# Designing a minibinder for a YugN-like protein

The binder covers a patch of strands and loops on a YugN-like family protein from Bacillales. The target's loops here are rich in acidic side chains, while a tyrosine, a methionine, a tryptophan and an arginine offer surfaces to pack against. The 91-residue minibinder meets this patch mainly through its first helix, with support from its second.

Target sequence: MKIENTGFENERVELSRLTDIMEDLGFDLAGQWDYERVTFDRKFETKEGTFYLRLQGYAVEGDIGGSHAIINLMTPLLGKHYYPHGVEYGEGETFPSNIVSTSTSLLKQAKERMDSIK

Starting binder: GPPEKYRIKIEGQYLDNQEVQEIIHIVKRKRAKGKTDEEIIEVVKDILKEDLGGKLPEEIYREMAEIFLEMDEEKVLEKFKERLGAEVEEL

Co-folded model of the target and the binder:
């Protein structure tokens, strides 16, 4: 599920600052081995299942494996883990309201911190 | 040109405009760094497998990656329709 209207779409931020913000909010960095894409995932383990809040972006300046990179951010995703097949981020999934509200709160906090470092 | 917001349906899987634009950008950067077409195809295949949940046949991922070598959003969409029977939905 896309989480629209978060202000992340096409927002640009320096990678090290983005990583600090996201890791402080409990996201884990899961990058591509080719150094062009970044993925931040936050896992929710609940009685209703395992869910992931995902923020992705790609380098527009510098390199992710280098000393400096500027990341263009994409619309955040919420997904449900379907054992053993993996996480489904597509449309048509339903999510517990507390997972949606927690995800929205985390994204708002991340956006506010990103805005404060501009 | 293409609509500002859209998604592509291929074999029951979806790829949106942001993902298309991201992959085109990556292809352009890899080519500018002197990577071969085969090196770029392998990178794009890995991205597509992650984005589409690995649910498509290997040959479809390769064909999609080859199409991305066009590096032009309009041409990429045209080839997806022509070669893969993709449906483009405005959002």
């Amino acid at each position: 599920m896309k989480i629209e209207n978060t202000g992340f779409e096409n927002e640009r931020v320096e990678l090290s600052r983005l990583t600090d913000i996201m890791e402080d909010l409990g996201f884990d960095l899961a990058g591509q081995w080719d150094y062009e894409r970044v993925t931040f995932d936050r896992k929710f383990e609940t009685k209703e299942g395992t869910f992931y809040l995902r923020l992705q972006g790609y380098a527009v300046e510098g390199d992710i494996g280098g000393s400096h990179a500027i990341i263009n951010l994409m619309t955040p995703l919420l997904g449900k883990h379907y054992y053993p097949h993996g996480v489904e981020y597509g449309e048509g999934e339903t999510f517990p309201s507390n997972i949606v509200s927690t995800s929205t709160s985390l994204l708002k906090q991340a956006k506010e911190r990103m805005d404060s470092i501009k | 040109g293409p609509p500002e917001k859209y998604r592509i349906k291929i074999e029951g899987q979806y790829l949106d405009n942001q993902e298309v634009q991201e992959i085109i950008h990556i292809v352009k950067r890899k080519r500018a760094k002197g990577k071969t077409d085969e090196e770029i195809i392998e990178v794009v295949k890995d991205i597509l497998k992650e984005d589409l949940g690995g649910k498509l046949p290997e040959e479809i991922y390769r064909e999609m990656a080859e199409i991305f070598l066009e590096m032009d959003e309009e041409k990429v969409l045209e080839k997806f329709k022509e070669r893969l029977g993709a449906e483009v939905e405005e959002l």

Every structure and binding effect described here comes from computation, with none measured in the lab. Each round makes one or more mutations in the working design, meaning the best binder so far, and is compared with it.

1. What does Lys5Leu do in a loop near the binder's N-terminus? The ranking hardly moves, and Lys5 stays. The lysine forms a salt bridge with target Glu9, whereas leucine finds no lasting partner, which suggests that this bridge contributes little.

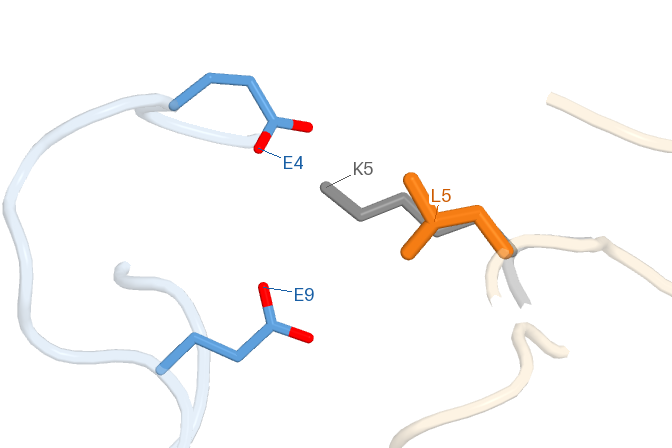
Lys5Leu, with the old side chain in gray, the new one in orange, and target Glu4 and Glu9 in blue. Each close-up shows one of several predicted models, with close polar atoms joined by dashes; the discussion ignores those that don't recur across predictions.

2. How does Arg7Glu fare in the first strand? It ranks higher and becomes the working design. Arginine pairs with target Glu91, while glutamate only grazes that residue and target Lys2. Giving up a salt bridge is no obvious advantage, so the contacts leave this gain unexplained.

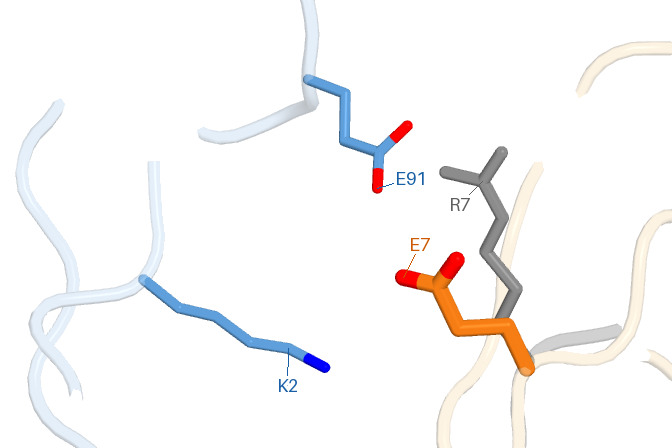
Arg7Glu beside target Lys2 and Glu91.

3. What happens with Lys33Glu in the first helix? The variant is predicted to bind worse and is set aside. Lysine bridges to target Glu36 and Asp63, and glutamate puts a negative charge beside those same acids, probably turning attraction into repulsion. Binder Glu50 also loses its salt bridge with target Arg37.

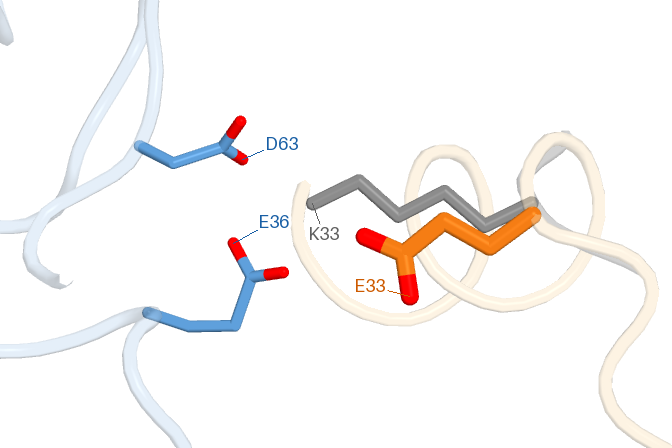
Lys33Glu with target Glu36 and Asp63.

4. What about Glu22Arg + Arg29Met, both in the first helix? The pair ranks far lower and is dropped. Binder position 22 still rests against target Tyr58 and Met74, but now sets a positive charge beside its former salt-bridge partner, target Arg37. Binder Met29 touches target Glu36 and Ala59, yet cannot reproduce arginine's bridges to target Glu36 and Asp63 or its hydrogen bond to the target's Gly62 backbone. Binder Asp51 loses its bridge to target Arg37 too. Either mutation could account for the fall.

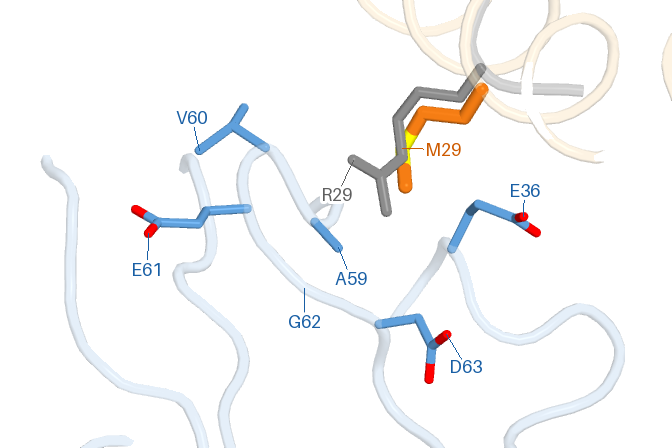
Arg29Met with target Glu36 and the stretch from Ala59 to Asp63.

5. How does the first helix take Lys33Tyr? This mutation is expected to reduce affinity, so lysine remains. Tyrosine only brushes target Glu36 and Asp63, where lysine makes salt bridges. Since a neutral and an acidic replacement both fall short, the positive charge itself seems to matter.

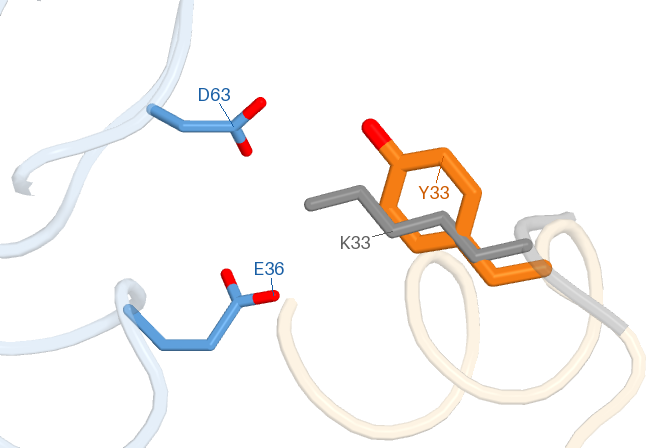
Lys33Tyr beside target Glu36 and Asp63.

6. What comes of Glu22Asp + His25Tyr, a turn apart on the first helix? Together they are predicted to impair binding severely, and neither is kept. In the working design, Glu22 reaches target Arg37, Tyr58 and Met74, while His25 lies against target Tyr58 and Val60 and hydrogen bonds to the target's Ala59 backbone. The variant cannot be placed reliably on the target. A shorter acid and a bulkier ring may fit poorly, but there are no dependable contacts to confirm it.

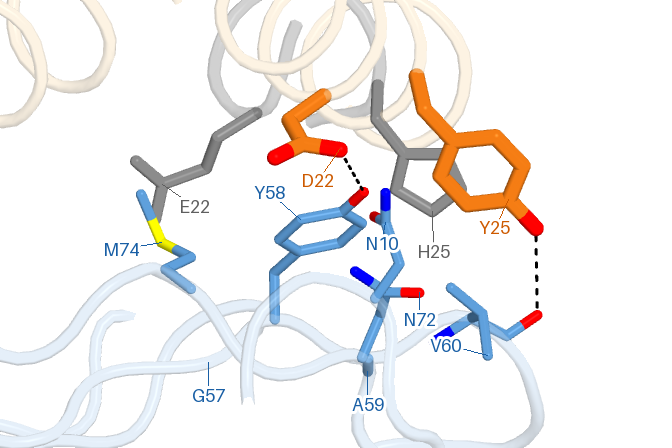
Glu22Asp + His25Tyr, with target residues including Tyr58, Ala59, Val60 and Met74.

7. Where does Glu22Met + Asp46Asn land, with one mutation in each of the first two helices? It is predicted to bind better, and both are carried forward. Methionine gives up the salt bridge with target Arg37 and packs against that residue instead, along with target Tyr58 and Met74. A flexible, nonpolar chain plausibly suits those surfaces. Binder Asn46 meets target Trp33, where aspartate has no stable contact, and binder Ile26 and Ile47 settle against target Arg37. The credit cannot be divided between the mutations.

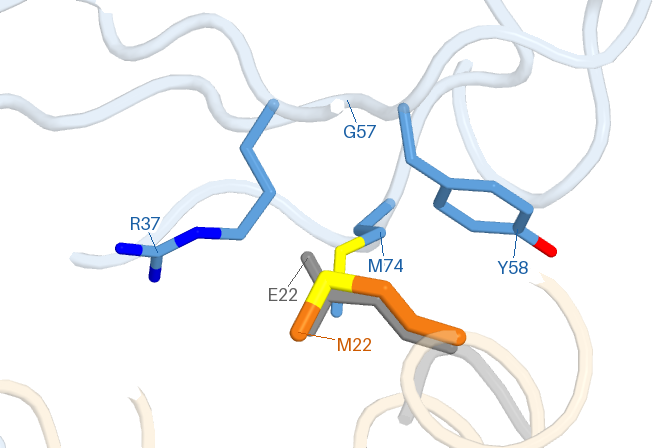
Glu22Met among target Arg37, Gly57, Tyr58 and Met74.

8. Does Ile10Leu in the first strand change the picture? Predicted binding is about the same, and Ile10 stays. Neither of these similar hydrophobic side chains holds a contact with the target.

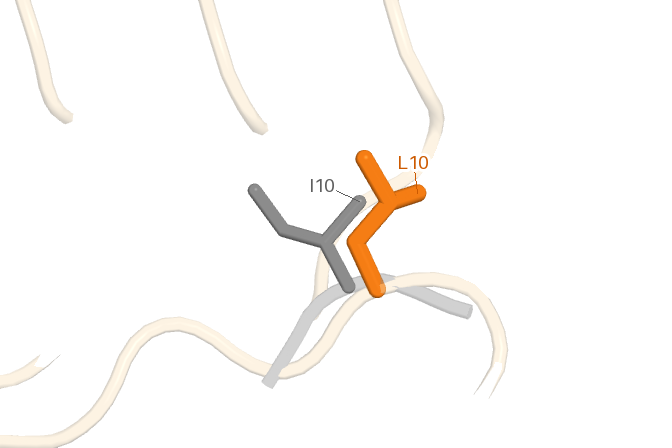
Ile10Leu, with no target residue near enough to draw.

9. What is the effect of Glu39Gln in the second helix? It ranks roughly level and is not adopted. The mutation removes a negative charge, but the position has no lasting target partner before or after.

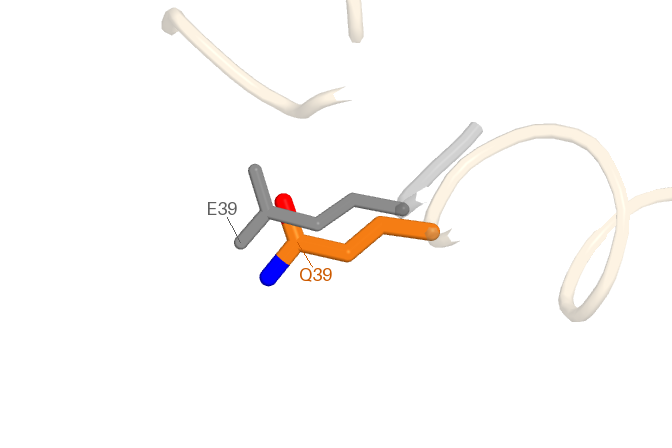
Glu39Gln, with no target residue within drawing range.

10. How does Asn17His play out in the first helix? Expected affinity is essentially unchanged, so the working design stands. Asparagine only skims target Glu9, while histidine hydrogen bonds to it. Polar groups give up bonds with water to pair with each other, which may be why the new bond brings no clear gain.

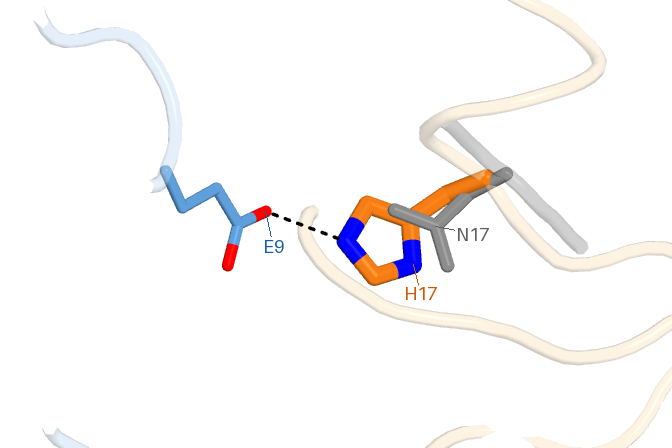
Asn17His next to target Glu9.

11. What follows from Arg29Gln + Glu50Gln, in the first and second helices? The variant ranks lower and is discarded. Binder Arg29 engages target Glu36, Ala59, Gly62 and Asp63, whereas the shorter, neutral glutamine scarcely reaches target Glu36 and Gly62. At binder position 50, a salt bridge with target Arg37 becomes a hydrogen bond. Binder Lys30 also loses its bond to the target's Asp34 backbone, and binder Lys33 its bridge to target Glu36. Lost charge pairing is a likely cause, though neither mutation is tested alone.

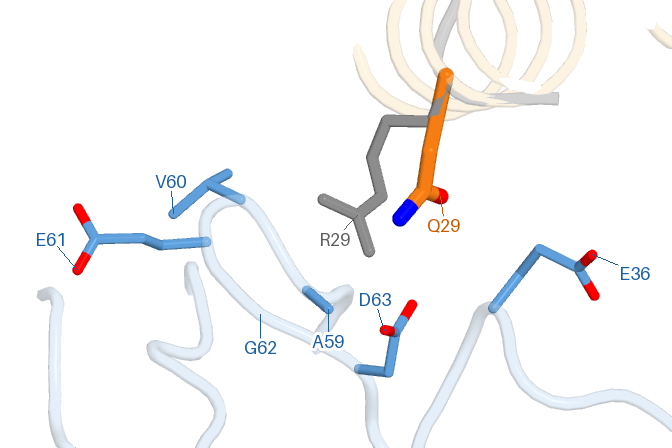
Arg29Gln with target Glu36 and residues Ala59 through Asp63.

12. What does Asp16Glu + Ile47Thr do, in the second strand and second helix? It is expected to reduce affinity sharply and is left behind. Either acid at binder position 16 pairs with target Lys2. Binder Ile47, however, nestles against target Trp33 and Arg37, while the smaller, more polar threonine keeps only a faint touch on the arginine. That lost packing is the likelier explanation, although the longer acid may contribute.

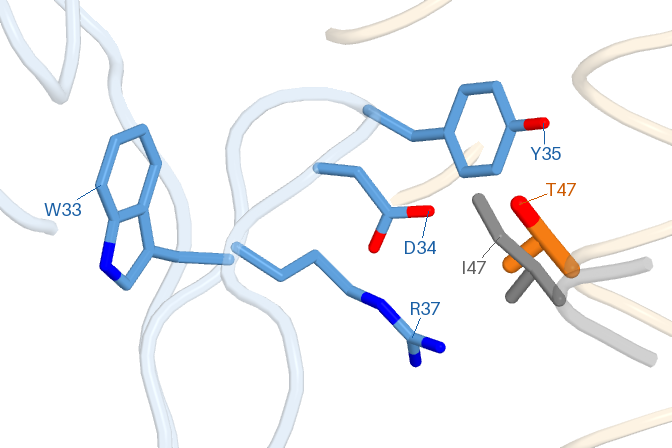
Ile47Thr with target Trp33, Asp34, Tyr35 and Arg37.

13. How does Gln18Tyr + Met22Leu + Ile26Lys + Glu50Ile fare across the first two helices? It is predicted to bind far worse, and the working design is retained. The original side chains span much of the site: binder Gln18 meets target Glu9, Met74 and Thr75, while binder Met22, Ile26 and Glu50 all contact target Arg37. No trustworthy bound arrangement emerges for the variant, so the loss cannot be traced to any one mutation.

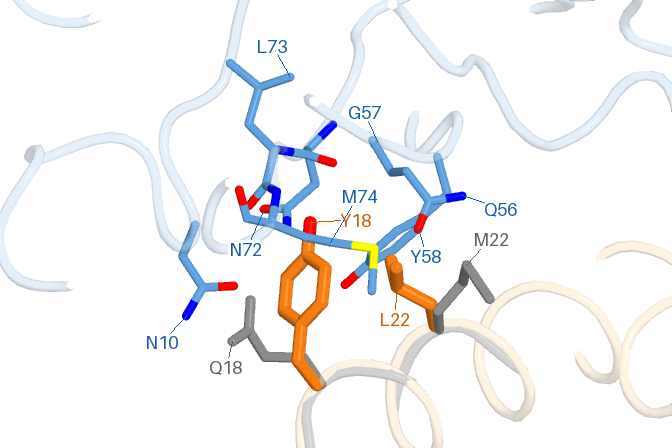
Gln18Tyr + Met22Leu laid onto the earlier design's pose, with target residues including Asn10, Tyr58 and Met74.

14. What about Lys35Leu + Asp51Ala + Gly53Lys + Glu63Lys, spread over loops and the second and third helices? The set is predicted to improve binding, and all four join the working design. In a binder loop, Lys53 forms a salt bridge with target Glu88 that glycine cannot offer. Binder Ala51 gives up the bridge to target Arg37, and binder His25 loses its bond to the target's Ala59 backbone. Binder positions 35 and 63 have no settled contact either way. A more positive binder may suit this acidic surface, but no single mutation can claim the gain.

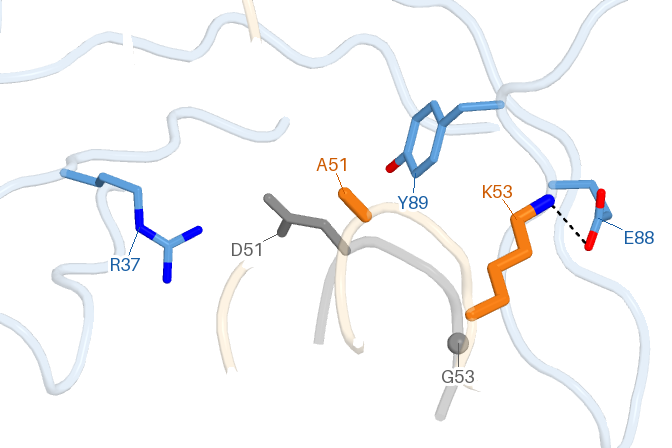
Gly53Lys + Asp51Ala with target Arg37, Glu88 and Tyr89.

15. Where does Glu7Arg + Gln18Glu rank, with changes in the first strand and first helix? It comes out about even and is not kept. Binder Arg7 regains its bridge to target Glu91. Binder Glu18 preserves glutamine's packing against target Glu9 and Met74 and its hydrogen bonds to target Thr75, and now packs against that threonine too. It also gains a salt bridge with target Lys2, while sitting near the like charge of target Glu9.

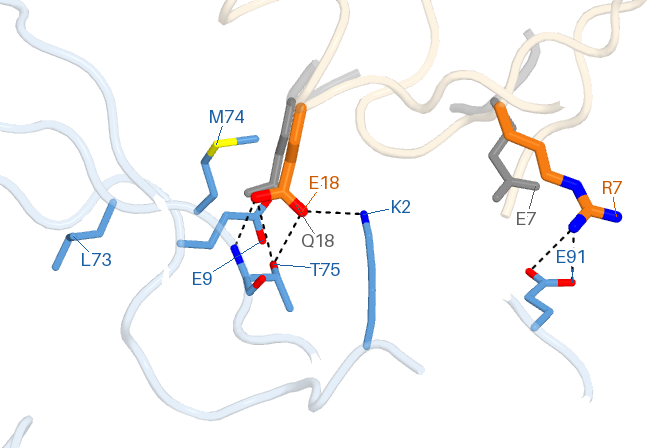
Gln18Glu + Glu7Arg, with target residues including Lys2, Glu9, Thr75 and Glu91.

16. What does Gln18Glu do alone? Again the ranking is about the same, and the working design stays as it is. The same contacts appear, so attraction to target Lys2 may offset repulsion from target Glu9. Comparison with round 15 also suggests that the choice of arginine or glutamate at binder position 7 matters little in this background.

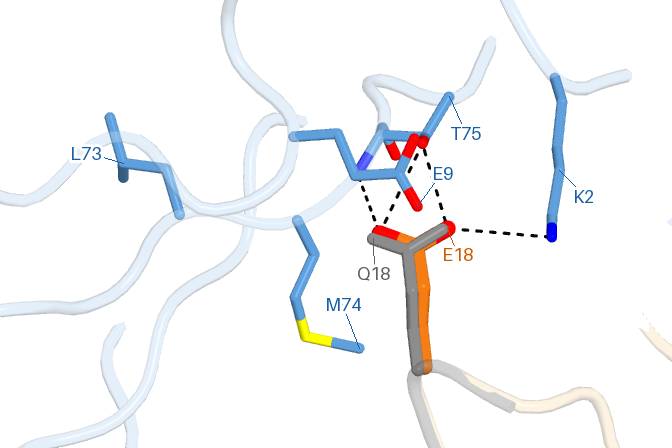
Gln18Glu with target Lys2, Glu9, Leu73, Met74 and Thr75.

17. How does Gln18Glu + His25Thr turn out in the first helix? This pair is expected to enhance affinity, and both are adopted. Binder Glu18 behaves as before. Histidine at binder position 25 leans on target Tyr58 and Val60, whereas threonine touches only the tyrosine, and binder Arg29 gains a hydrogen bond to the target's Ala59 backbone. Because Gln18Glu alone is neutral, His25Thr appears to make the difference, at least alongside it. The smaller side chain may let the arginine settle closer.

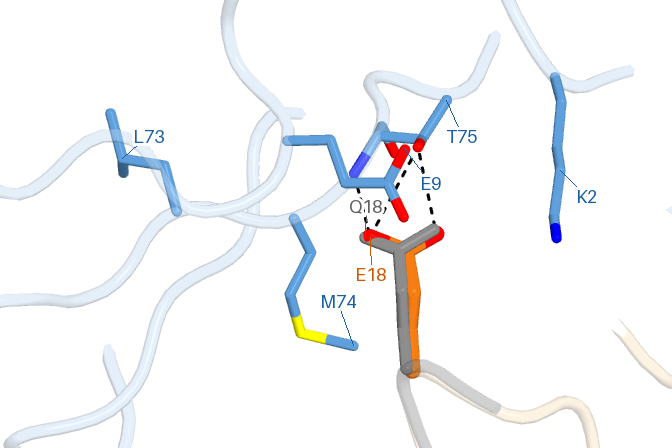
Gln18Glu as modelled in this pair, near target Lys2, Glu9, Met74 and Thr75.

18. What happens with Lys5Glu + Asp16Gly + Glu18His + Val43Gln, from the N-terminal loop to the second helix? The variant ranks far lower and is rejected. Binder position 5 loses its bridges to target Glu4 and Glu9, and binder positions 16 and 18 lose theirs to target Lys2. Histidine hydrogen bonds to target Glu9 but lets go of target Met74 and Thr75, although binder Glu19 picks up the methionine. Binder positions 43 and 46 leave target Trp33, and binder Lys30 loses its bridge to target Glu36. Several of these losses probably add up.

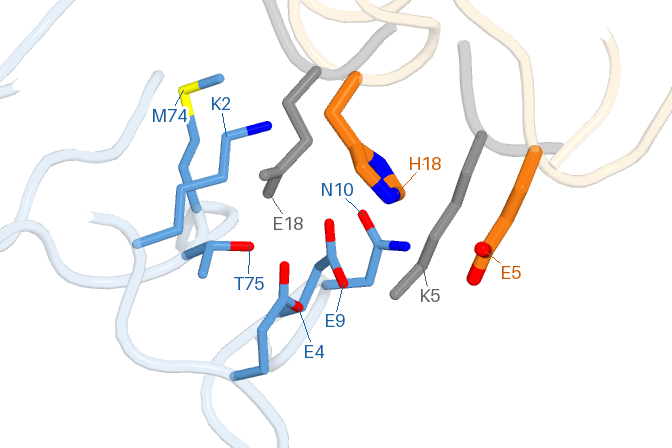
Glu18His + Lys5Glu, with target residues including Lys2, Glu4, Glu9, Met74 and Thr75.

The best design is the one from round 17. It ranks far higher than the start, and its interface is predicted with confidence. It carries Arg7Glu + Gln18Glu + Glu22Met + His25Thr + Lys35Leu + Asp46Asn + Asp51Ala + Gly53Lys + Glu63Lys.

Final binder: GPPEKYEIKIEGQYLDNEEVQMIITIVKRKRAKGLTDEEIIEVVKNILKEALKGKLPEEIYRKMAEIFLEMDEEKVLEKFKERLGAEVEEL

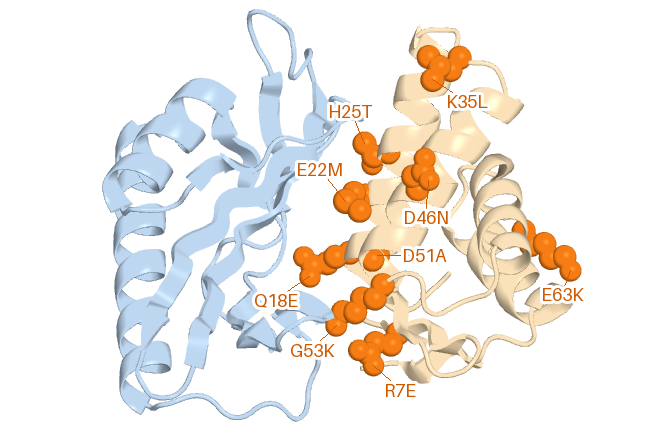
The whole final complex, with the target in pale blue, the binder in pale orange and side chains that differ from the start as orange spheres.

For this target, the predictions favor a first helix that presents long, positive side chains to the acidic loops. Binder Arg29, Lys30 and Lys33 gather around target Glu36, with Arg29 and Lys33 also reaching target Asp63. The evidence is cleanest for binder Lys33. Earlier in that helix, the favored combination has methionine at 22 against target Arg37, Tyr58 and Met74, a small threonine at 25 and isoleucine at 26. Either glutamine or glutamate at binder position 18 can hydrogen bond to target Thr75, while an acid at 16 pairs with target Lys2.

On the binder's second helix, the predictions favor keeping Val43, Asn46, Ile47 and Glu50 around target Trp33 and Arg37, combining close packing with a salt bridge. They argue against removing the positive charge at binder position 33. Less certainly, because these mutations come in combinations, they also disfavor a neutral residue at 29, arginine or aspartate at 22, tyrosine at 25 and polar replacements at 43 or 47.